User: The target is an 8-oxo-dGTP diphosphatase from Planctomycetaceae, and the binder is a nanobody.

Target sequence: MSARKSNRIGIAVVEYQRQFLIGVRDAHAPLAGFHEFPGGKCEPDESAEQCAVRECLEETGLKVTALQEIRYEEHAYDHADVQLHFWLCQPVETQTVFTDQNLKGFHWIPAKHLLDLRFPEANKSLIELLVNTYASE

Starting nanobody: QVKLQESGGGLVQPGGSLRLSCASSVPILRFTTIGWYRQAPGKQRELVAGIILLRRLEYADSVKGRFTISRDDAKNTVFLQMNSLTTEDTAVYYCNAKAVRGGKDYDYWGQGTQVTVSS

Folding the sequences together gives this model.
Amino acid sequence: MSARKSNRIGIAVVEYQRQFLIGVRDAHAPLAGFHEFPGGKCEPDESAEQCAVRECLEETGLKVTALQEIRYEEHAYDHADVQLHFWLCQPVETQTVFTDQNLKGFHWIPAKHLLDLRFPEANKSLIELLVNTYASE
Amino acid sequence: QVKLQESGGGLVQPGGSLRLSCASSVPILRFTTIGWYRQAPGKQRELVAGIILLRRLEYADSVKGRFTISRDDAKNTVFLQMNSLTTEDTAVYYCNAKAVRGGKDYDYWGQGTQVTVSS
Repeated sequence: MSARKSNRIGIAVVEYQRQFLIGVRDAHAPLAGFHEFPGGKCEPDESAEQCAVRECLEETGLKVTALQEIRYEEHAYDHADVQLHFWLCQPVETQTVFTDQNLKGFHWIPAKHLLDLRFPEANKSLIELLVNTYASE
Repeated sequence: QVKLQESGGGLVQPGGSLRLSCASSVPILRFTTIGWYRQAPGKQRELVAGIILLRRLEYADSVKGRFTISRDDAKNTVFLQMNSLTTEDTAVYYCNAKAVRGGKDYDYWGQGTQVTVSS
């Protein structure tokens, strides 16, 4: 038997002033209507850190700096394992955050409101961490 | 290899102050949490103060208002300023840091520094 396929996913948890950059999954994608962070499949020879930054730029137009990996999750599906790497990020240029930027359907959501959103079950413990860390103040 | 080295412990009279330092061999920004635990003789190790996700400060109820955690990122060092000490603060104080790296959770401990509050 050959080795199982392994898909590495880089996810940008973008924070600024206790707000997070959040989108809604496409109506024709799995888990349609669920909220999501920017992210996607790592390219060959790409670290999950680099992937999170690249995917955030591609999906939202926002340049970010990755600060630290804050969560890792591994999920087994049919013939593939999925490895989710969550990287805490912040915008590179902060003077225009919250102005009229086109973020391609992504929006800044206050940490205190994250529990009101529908995230995939795999994200539940991460959302609780973010709310507990950022929602007071 | 990540190493944490505590310093600044010693003997102090009740009502006195001490400042503990925890030097890290790597930048503080690599940790999801970093802070201080203490263990008195015959007791379980307990959280004293921590920094969570580079932002949230957390304190045990018994030390709130008396202890302050802080950091100097340029020196890879976390501090615990301890004021208004009582004999109940006598313990070995440990620096602790947690990280996620390469899909694994890591938990690092220093060797500890003794704080003794005695008249």

What is the site like?

Reply: It spans target strands, including Leu67 to Tyr72, and helical residues such as Leu129, Thr133 and Tyr134, mixing nonpolar surface with charges like Glu15 and Glu49. Every structure and outcome here is a computed prediction, not a laboratory measurement. Numbering is sequential along each chain, with no antibody scheme.

User: The first trial changes Leu29 to Ile in CDR1 and Gly102 to Asp in CDR3. What happens?

Reply: The design ranks far better and becomes the current lead. Both positions previously only graze the target. Now the backbone of Ile29 hydrogen-bonds to target Gln68, and that of Asp102 to target Glu69. Binder Arg55 also gains a salt bridge to target Glu15, while binder Arg56 stops resting against target Asn132. The loops may sit more snugly, but neither edit can be credited alone.

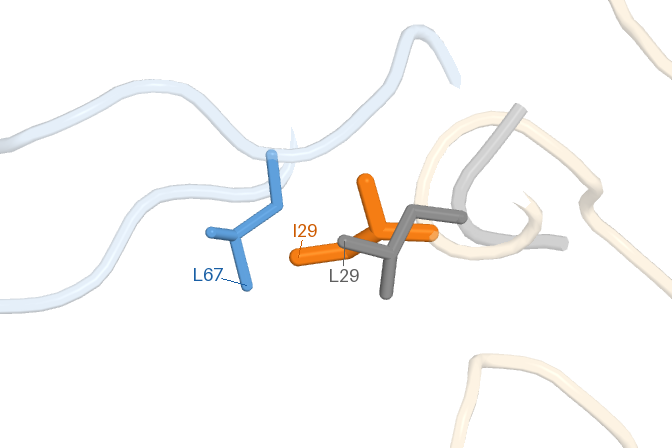
Leu29 to Ile near target Leu67, with the old side chain gray, the new one orange and target residues blue. In every panel, a dashed line is a polar contact in that particular model; only those that persist from model to model count as bonds in the text.

User: What about Leu53 to Phe in CDR2?

Reply: It is a far poorer predicted binder. Leu53 nestles against target Ile70, Leu129 and Thr133, with its backbone bonded to target Tyr134. With Phe, the nanobody has no reliable placement, perhaps because a rigid ring fits this largely nonpolar patch badly.

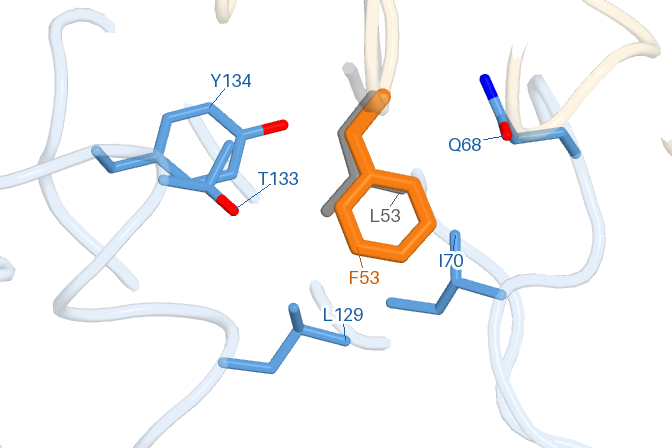
Leu53 to Phe among target Ile70, Leu129, Thr133 and Tyr134.

User: And Gly103 to Trp in CDR3?

Reply: That ranks far worse. Gly103 lightly brushes target Glu69, Tyr72 and His85, and Trp leaves the binding arrangement uncertain. The loop may need glycine's small size or backbone freedom.

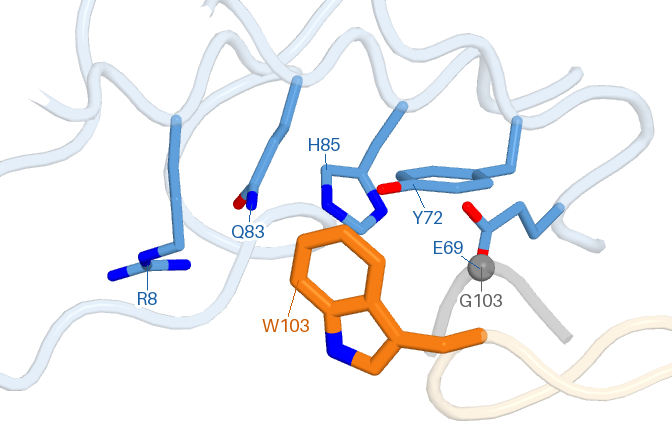
Gly103 to Trp near target Glu69, Tyr72 and His85.

User: How do Ile29 to Trp and Arg30 to Leu fare together?

Reply: The pair ranks far worse. In the current lead, Ile29 bonds to target Gln68 and Arg30 forms a salt bridge with target Glu49, whereas the variant cannot be placed with confidence. Added bulk, lost charge or both could be responsible.

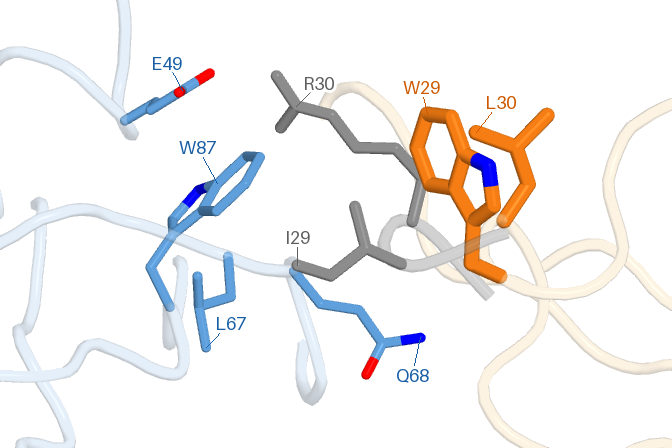
Ile29 to Trp and Arg30 to Leu near target Glu49, Leu67, Gln68 and Trp87.

User: What does Arg30 to Lys do?

Reply: It gives a poorer predicted binder. Lys keeps the charge but loses the bridge to target Glu49 and finds no lasting partner. The backbone bonds from binder Ile29 and Phe31 to target Gln68 also disappear, suggesting that arginine's longer reach and broad charged tip help hold CDR1 in place.

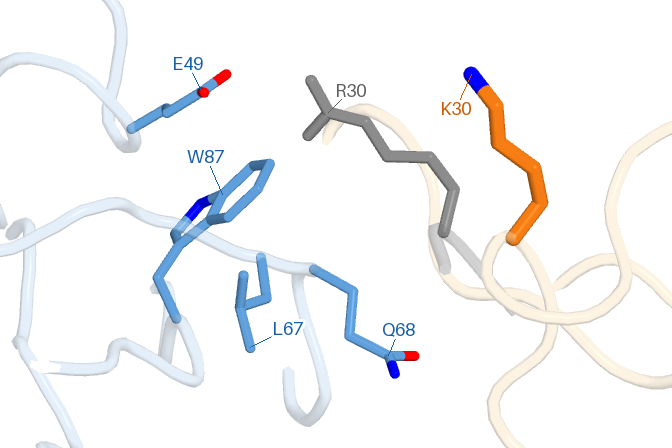
Arg30 to Lys near target Glu49, Gln68 and Trp87.

User: Next are Ile52 to Leu in CDR2 and Val100 to Asn in CDR3.

Reply: This trial ranks far worse. Beforehand, Ile52 just skims target Thr133 and Val100 lies against target Glu69. Afterwards there is no dependable pose to show which edit matters.

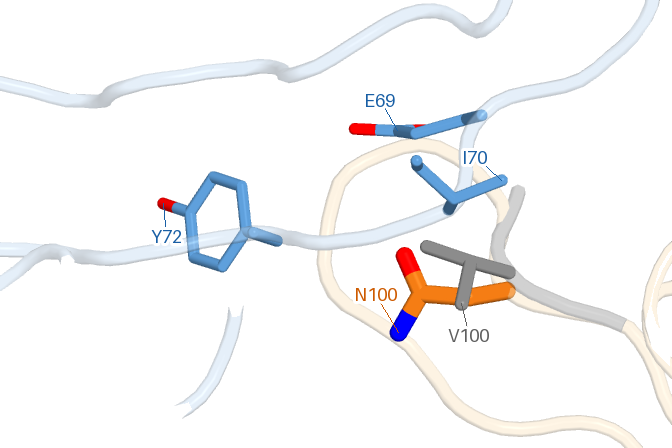
Val100 to Asn beside target Glu69, Ile70 and Tyr72.

User: What about Thr32 to Ala, Leu53 to Val and Arg55 to Tyr?

Reply: Together they make a much poorer predicted binder. Ala32 keeps its backbone bond to target Gln68 but loses contact with target Ile70. Val53 meets target Leu129 and Tyr134 but no longer Ile70 or Thr133. Tyr55 replaces a like-charge encounter with target Arg18 with a hydrogen bond, yet gives up the bridge to target Glu15. The losses plausibly outweigh that relief.

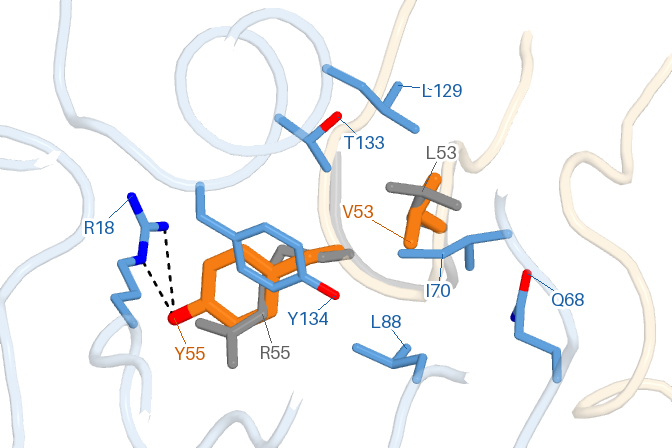
Leu53 to Val and Arg55 to Tyr near target Arg18, Ile70, Leu129 and Tyr134.

User: And Arg30 to Leu by itself?

Reply: It ranks far worse, with no trustworthy placement. Leu cannot form the salt bridge to target Glu49, which probably matters given the Lys result. This edit is thus damaging even without Trp at binder position 29.

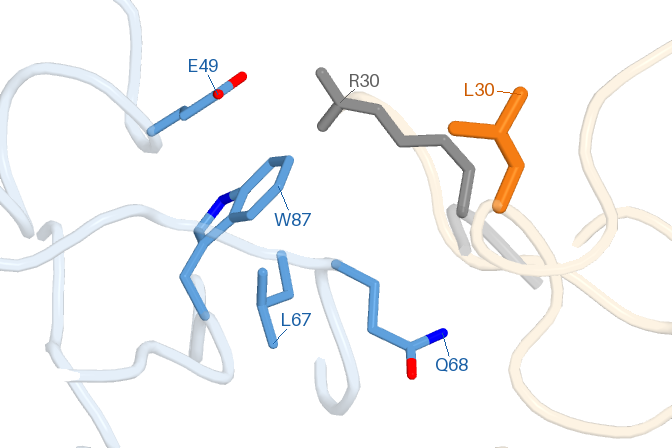
Arg30 to Leu near target Glu49 and Trp87.

User: How about Ile28 to Val, Arg101 to Gln and Asp107 to Glu?

Reply: The result is a better predicted binder, and all three edits enter the current lead. Binder positions 28 and 107 have no persistent target contact before or after, and 101 only grazes target Glu69 either way. Binder Leu53 gains packing against target Tyr134, but contacts at the edited positions do not explain the improvement.

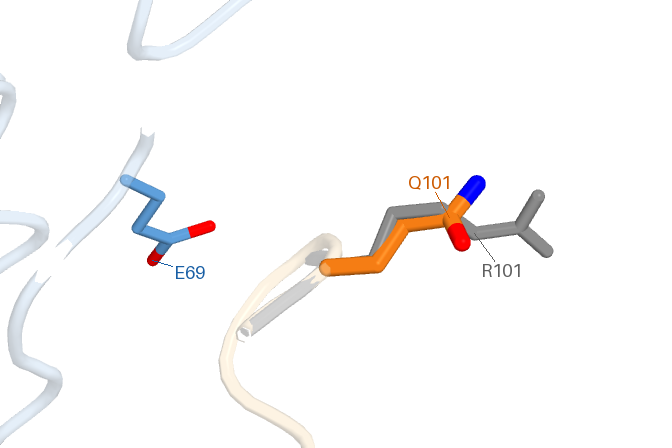
Arg101 to Gln beside target Glu69.

User: What happens with Leu53 to Gln?

Reply: The design ranks far worse and its pose becomes uncertain. Leu53 contacts target Ile70, Leu129, Thr133 and Tyr134. Gln is similar in size, but burying its polar amide there would probably cost hydrogen bonds with water.

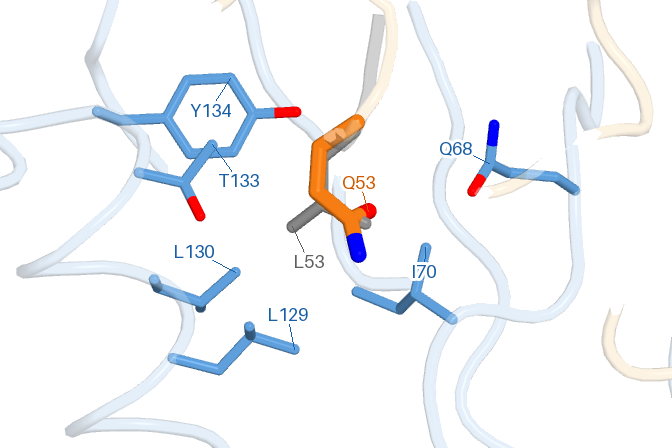
Leu53 to Gln among target Ile70, Leu129, Thr133 and Tyr134.

User: And Val100 to Tyr?

Reply: That is a far poorer predicted binder. Where Val leans only on target Glu69, Tyr also reaches target Ile70, Arg71 and Tyr72, hydrogen-bonding to the Tyr72 backbone. Binder Asp102 gains a bond to target His85 but approaches the like charge of target Glu69, to which binder Gly103 loses its backbone bond. The ring seems to gain contact at the expense of the loop's fit.

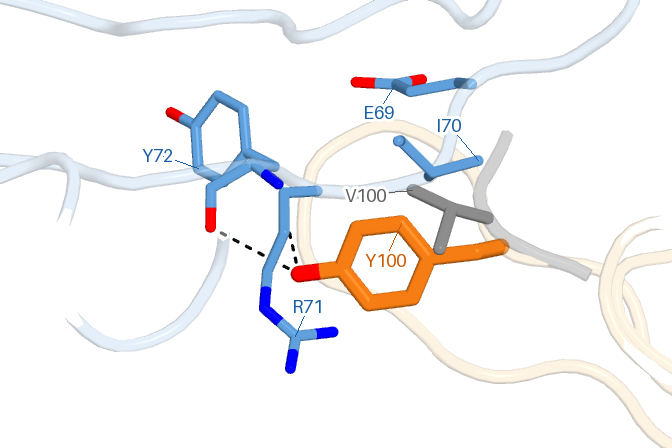
Val100 to Tyr along target Glu69, Ile70, Arg71 and Tyr72.

User: What about Val100 to Asn alone?

Reply: It ranks worse. Asn still lies against target Glu69, but again binder Asp102 nears that negative charge and binder Gly103 loses its bond. Bulk is apparently not the only way to disturb this loop.

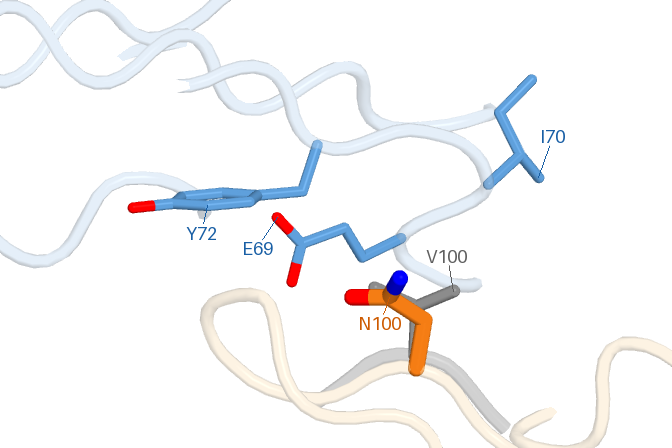
Val100 to Asn near target Glu69, Ile70 and Tyr72.

User: Next come Val28 to Ile and Leu53 to Gly.

Reply: They rank far worse, leaving no convincing pose. Val28 has no stable target contact to lose, while Gly removes Leu53's whole nonpolar side chain. That is the likelier cause, though this trial does not isolate it.

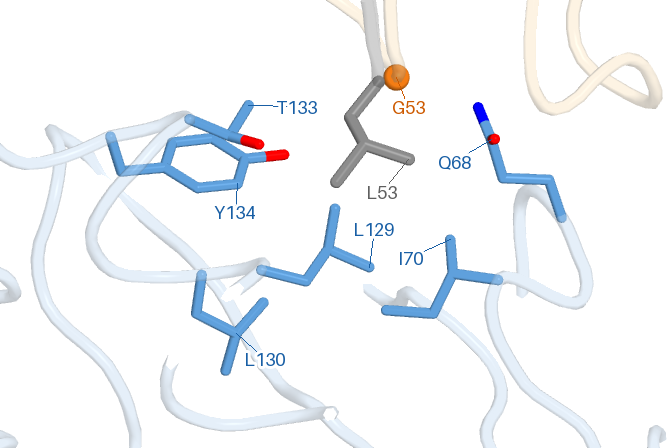
Leu53 to Gly among target Ile70, Leu129, Thr133 and Tyr134.

User: What does Val100 to Ile do?

Reply: It yields a better predicted binder, which becomes the current lead. Ile keeps the contact with target Glu69 and extends to target Ile70 and Arg71, while binder Gly103 keeps its bond. Like Val, it is nonpolar and branched next to the backbone, so it may add surface while preserving the loop's shape.

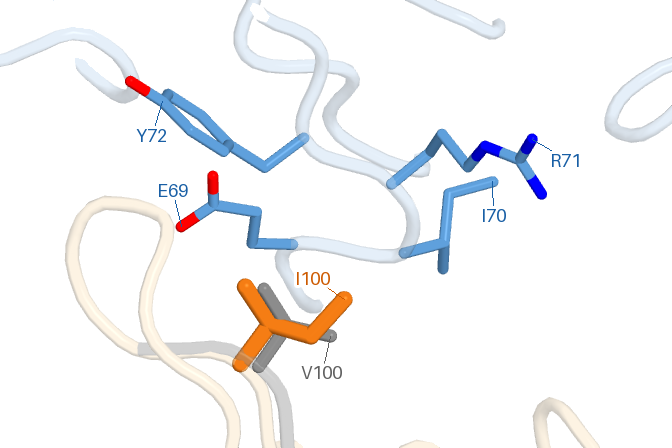
Val100 to Ile along target Glu69, Ile70 and Arg71.

User: How about Leu53 to Trp with Gln101 to Asn?

Reply: The combination ranks far worse. Trp keeps most of leucine's contacts and reaches target Leu130, but stops packing against target Tyr134, retaining the backbone bond to it. Asn101, like Gln, hardly meets target Glu69. These modest changes do not clearly explain so large a drop, although the Phe result also suggests rings fit poorly at binder position 53.

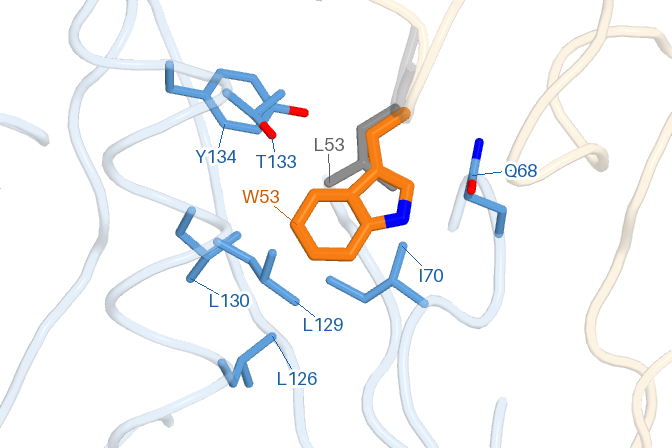
Leu53 to Trp among target Ile70, Leu129, Leu130 and Tyr134.

User: And Ile29 to Tyr, Leu53 to Gly and Glu58 to Asn?

Reply: This is a much poorer predicted binder. Tyr29 keeps the bond to target Gln68 and adds contact with target Leu67, while binder position 58 stays unengaged. Gly53 retains only its backbone bond to target Tyr134, and binder Arg55 loses its bridge to target Glu15. The CDR2 losses probably dominate.

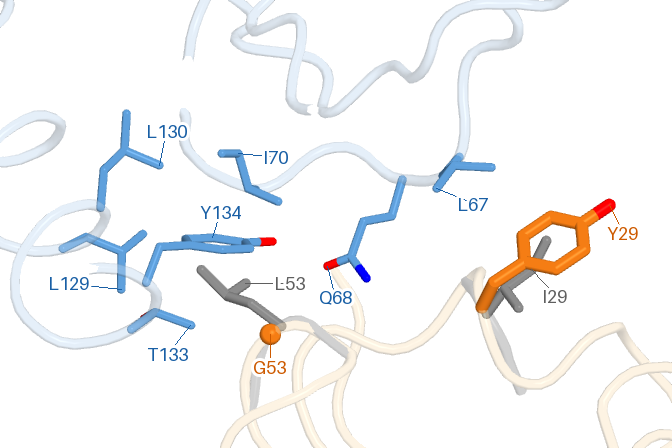
Leu53 to Gly and Ile29 to Tyr near target Leu67, Ile70, Leu129 and Tyr134.

User: What about Leu53 to Lys with Ile100 to Leu?

Reply: It ranks far worse. Of leucine's partners, Lys53 keeps only target Leu129, and Leu100 trades target Ile70 for Tyr72. Binder Leu54 moves from target Leu67 onto Ile70, Thr133 and Tyr134, while binder Arg55 loses target Glu15 and Arg18. CDR2 may be shifting to avoid burying a charge, though either edit could contribute.

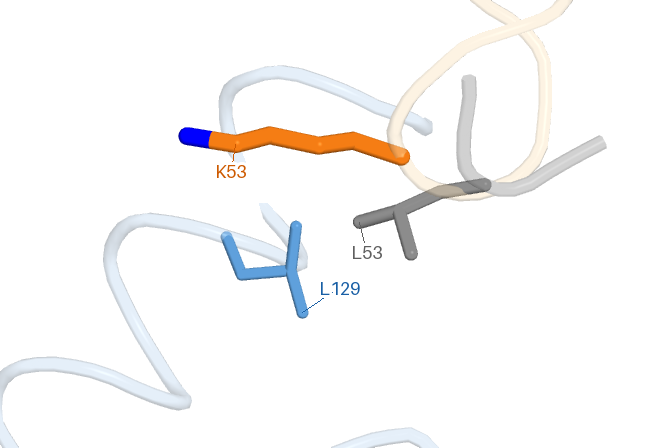
Leu53 to Lys near target Leu129, with the old binder laid onto the new pose.

User: And Ile29 to Leu with Leu53 to Gly?

Reply: That pair also ranks far worse. Leu29 keeps the backbone bond to target Gln68 and Gly53 the one to target Tyr134, but Leu53's side-chain packing is gone. Backbone bonds alone appear insufficient.

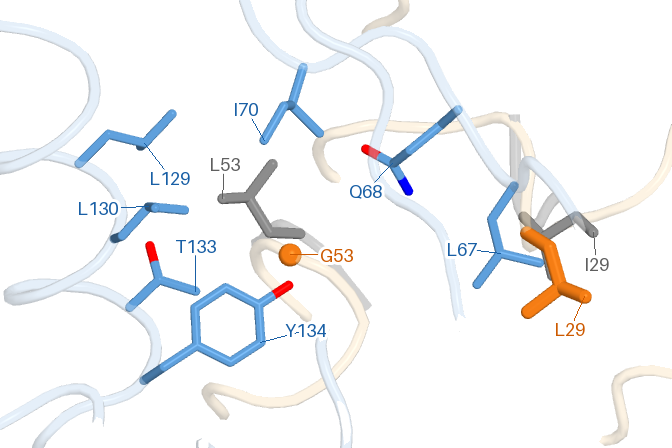
Leu53 to Gly and Ile29 to Leu near target Gln68, Ile70, Leu129 and Tyr134.

User: Which design is best overall, and what does this target want?

Reply: The best carries Ile28 to Val, Leu29 to Ile, Val100 to Ile, Arg101 to Gln, Gly102 to Asp and Asp107 to Glu. It ranks far better than the start, with a confidently predicted interface.

Final nanobody: QVKLQESGGGLVQPGGSLRLSCASSVPVIRFTTIGWYRQAPGKQRELVAGIILLRRLEYADSVKGRFTISRDDAKNTVFLQMNSLTTEDTAVYYCNAKAIQDGKDYEYWGQGTQVTVSS

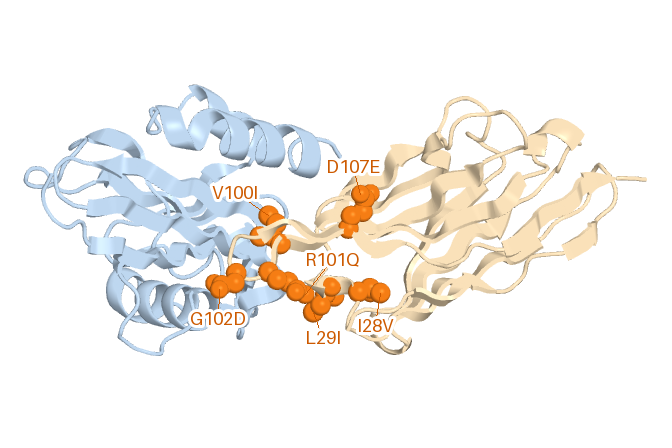
The whole final complex, with the target pale blue, the binder pale orange and side chains that differ from the start as orange spheres.

In CDR2, the predictions favor Leu53, a medium-sized nonpolar side chain against target Ile70, Leu129, Thr133 and Tyr134. Every design with an aromatic, smaller, polar or charged replacement ranks far worse, although only Phe and Gln are tested alone. Nearby, binder Arg55 bridges to target Glu15 despite the neighboring charge of target Arg18.

In CDR1, they favor Arg30, which pairs with target Glu49 and lies against target Trp87, and for which neither Lys nor Leu substitutes. The backbones of binder Ile29, Phe31 and Thr32 bond to target Gln68.

In CDR3, they favor nonpolar, branched Ile100 along target Glu69 to Arg71, with the backbones of binder Asp102 and Gly103 bonded to Glu69. They disfavor Trp at binder position 103 and Tyr or Asn at 100, where extra contact appears to help only if the loop's backbone bonds survive.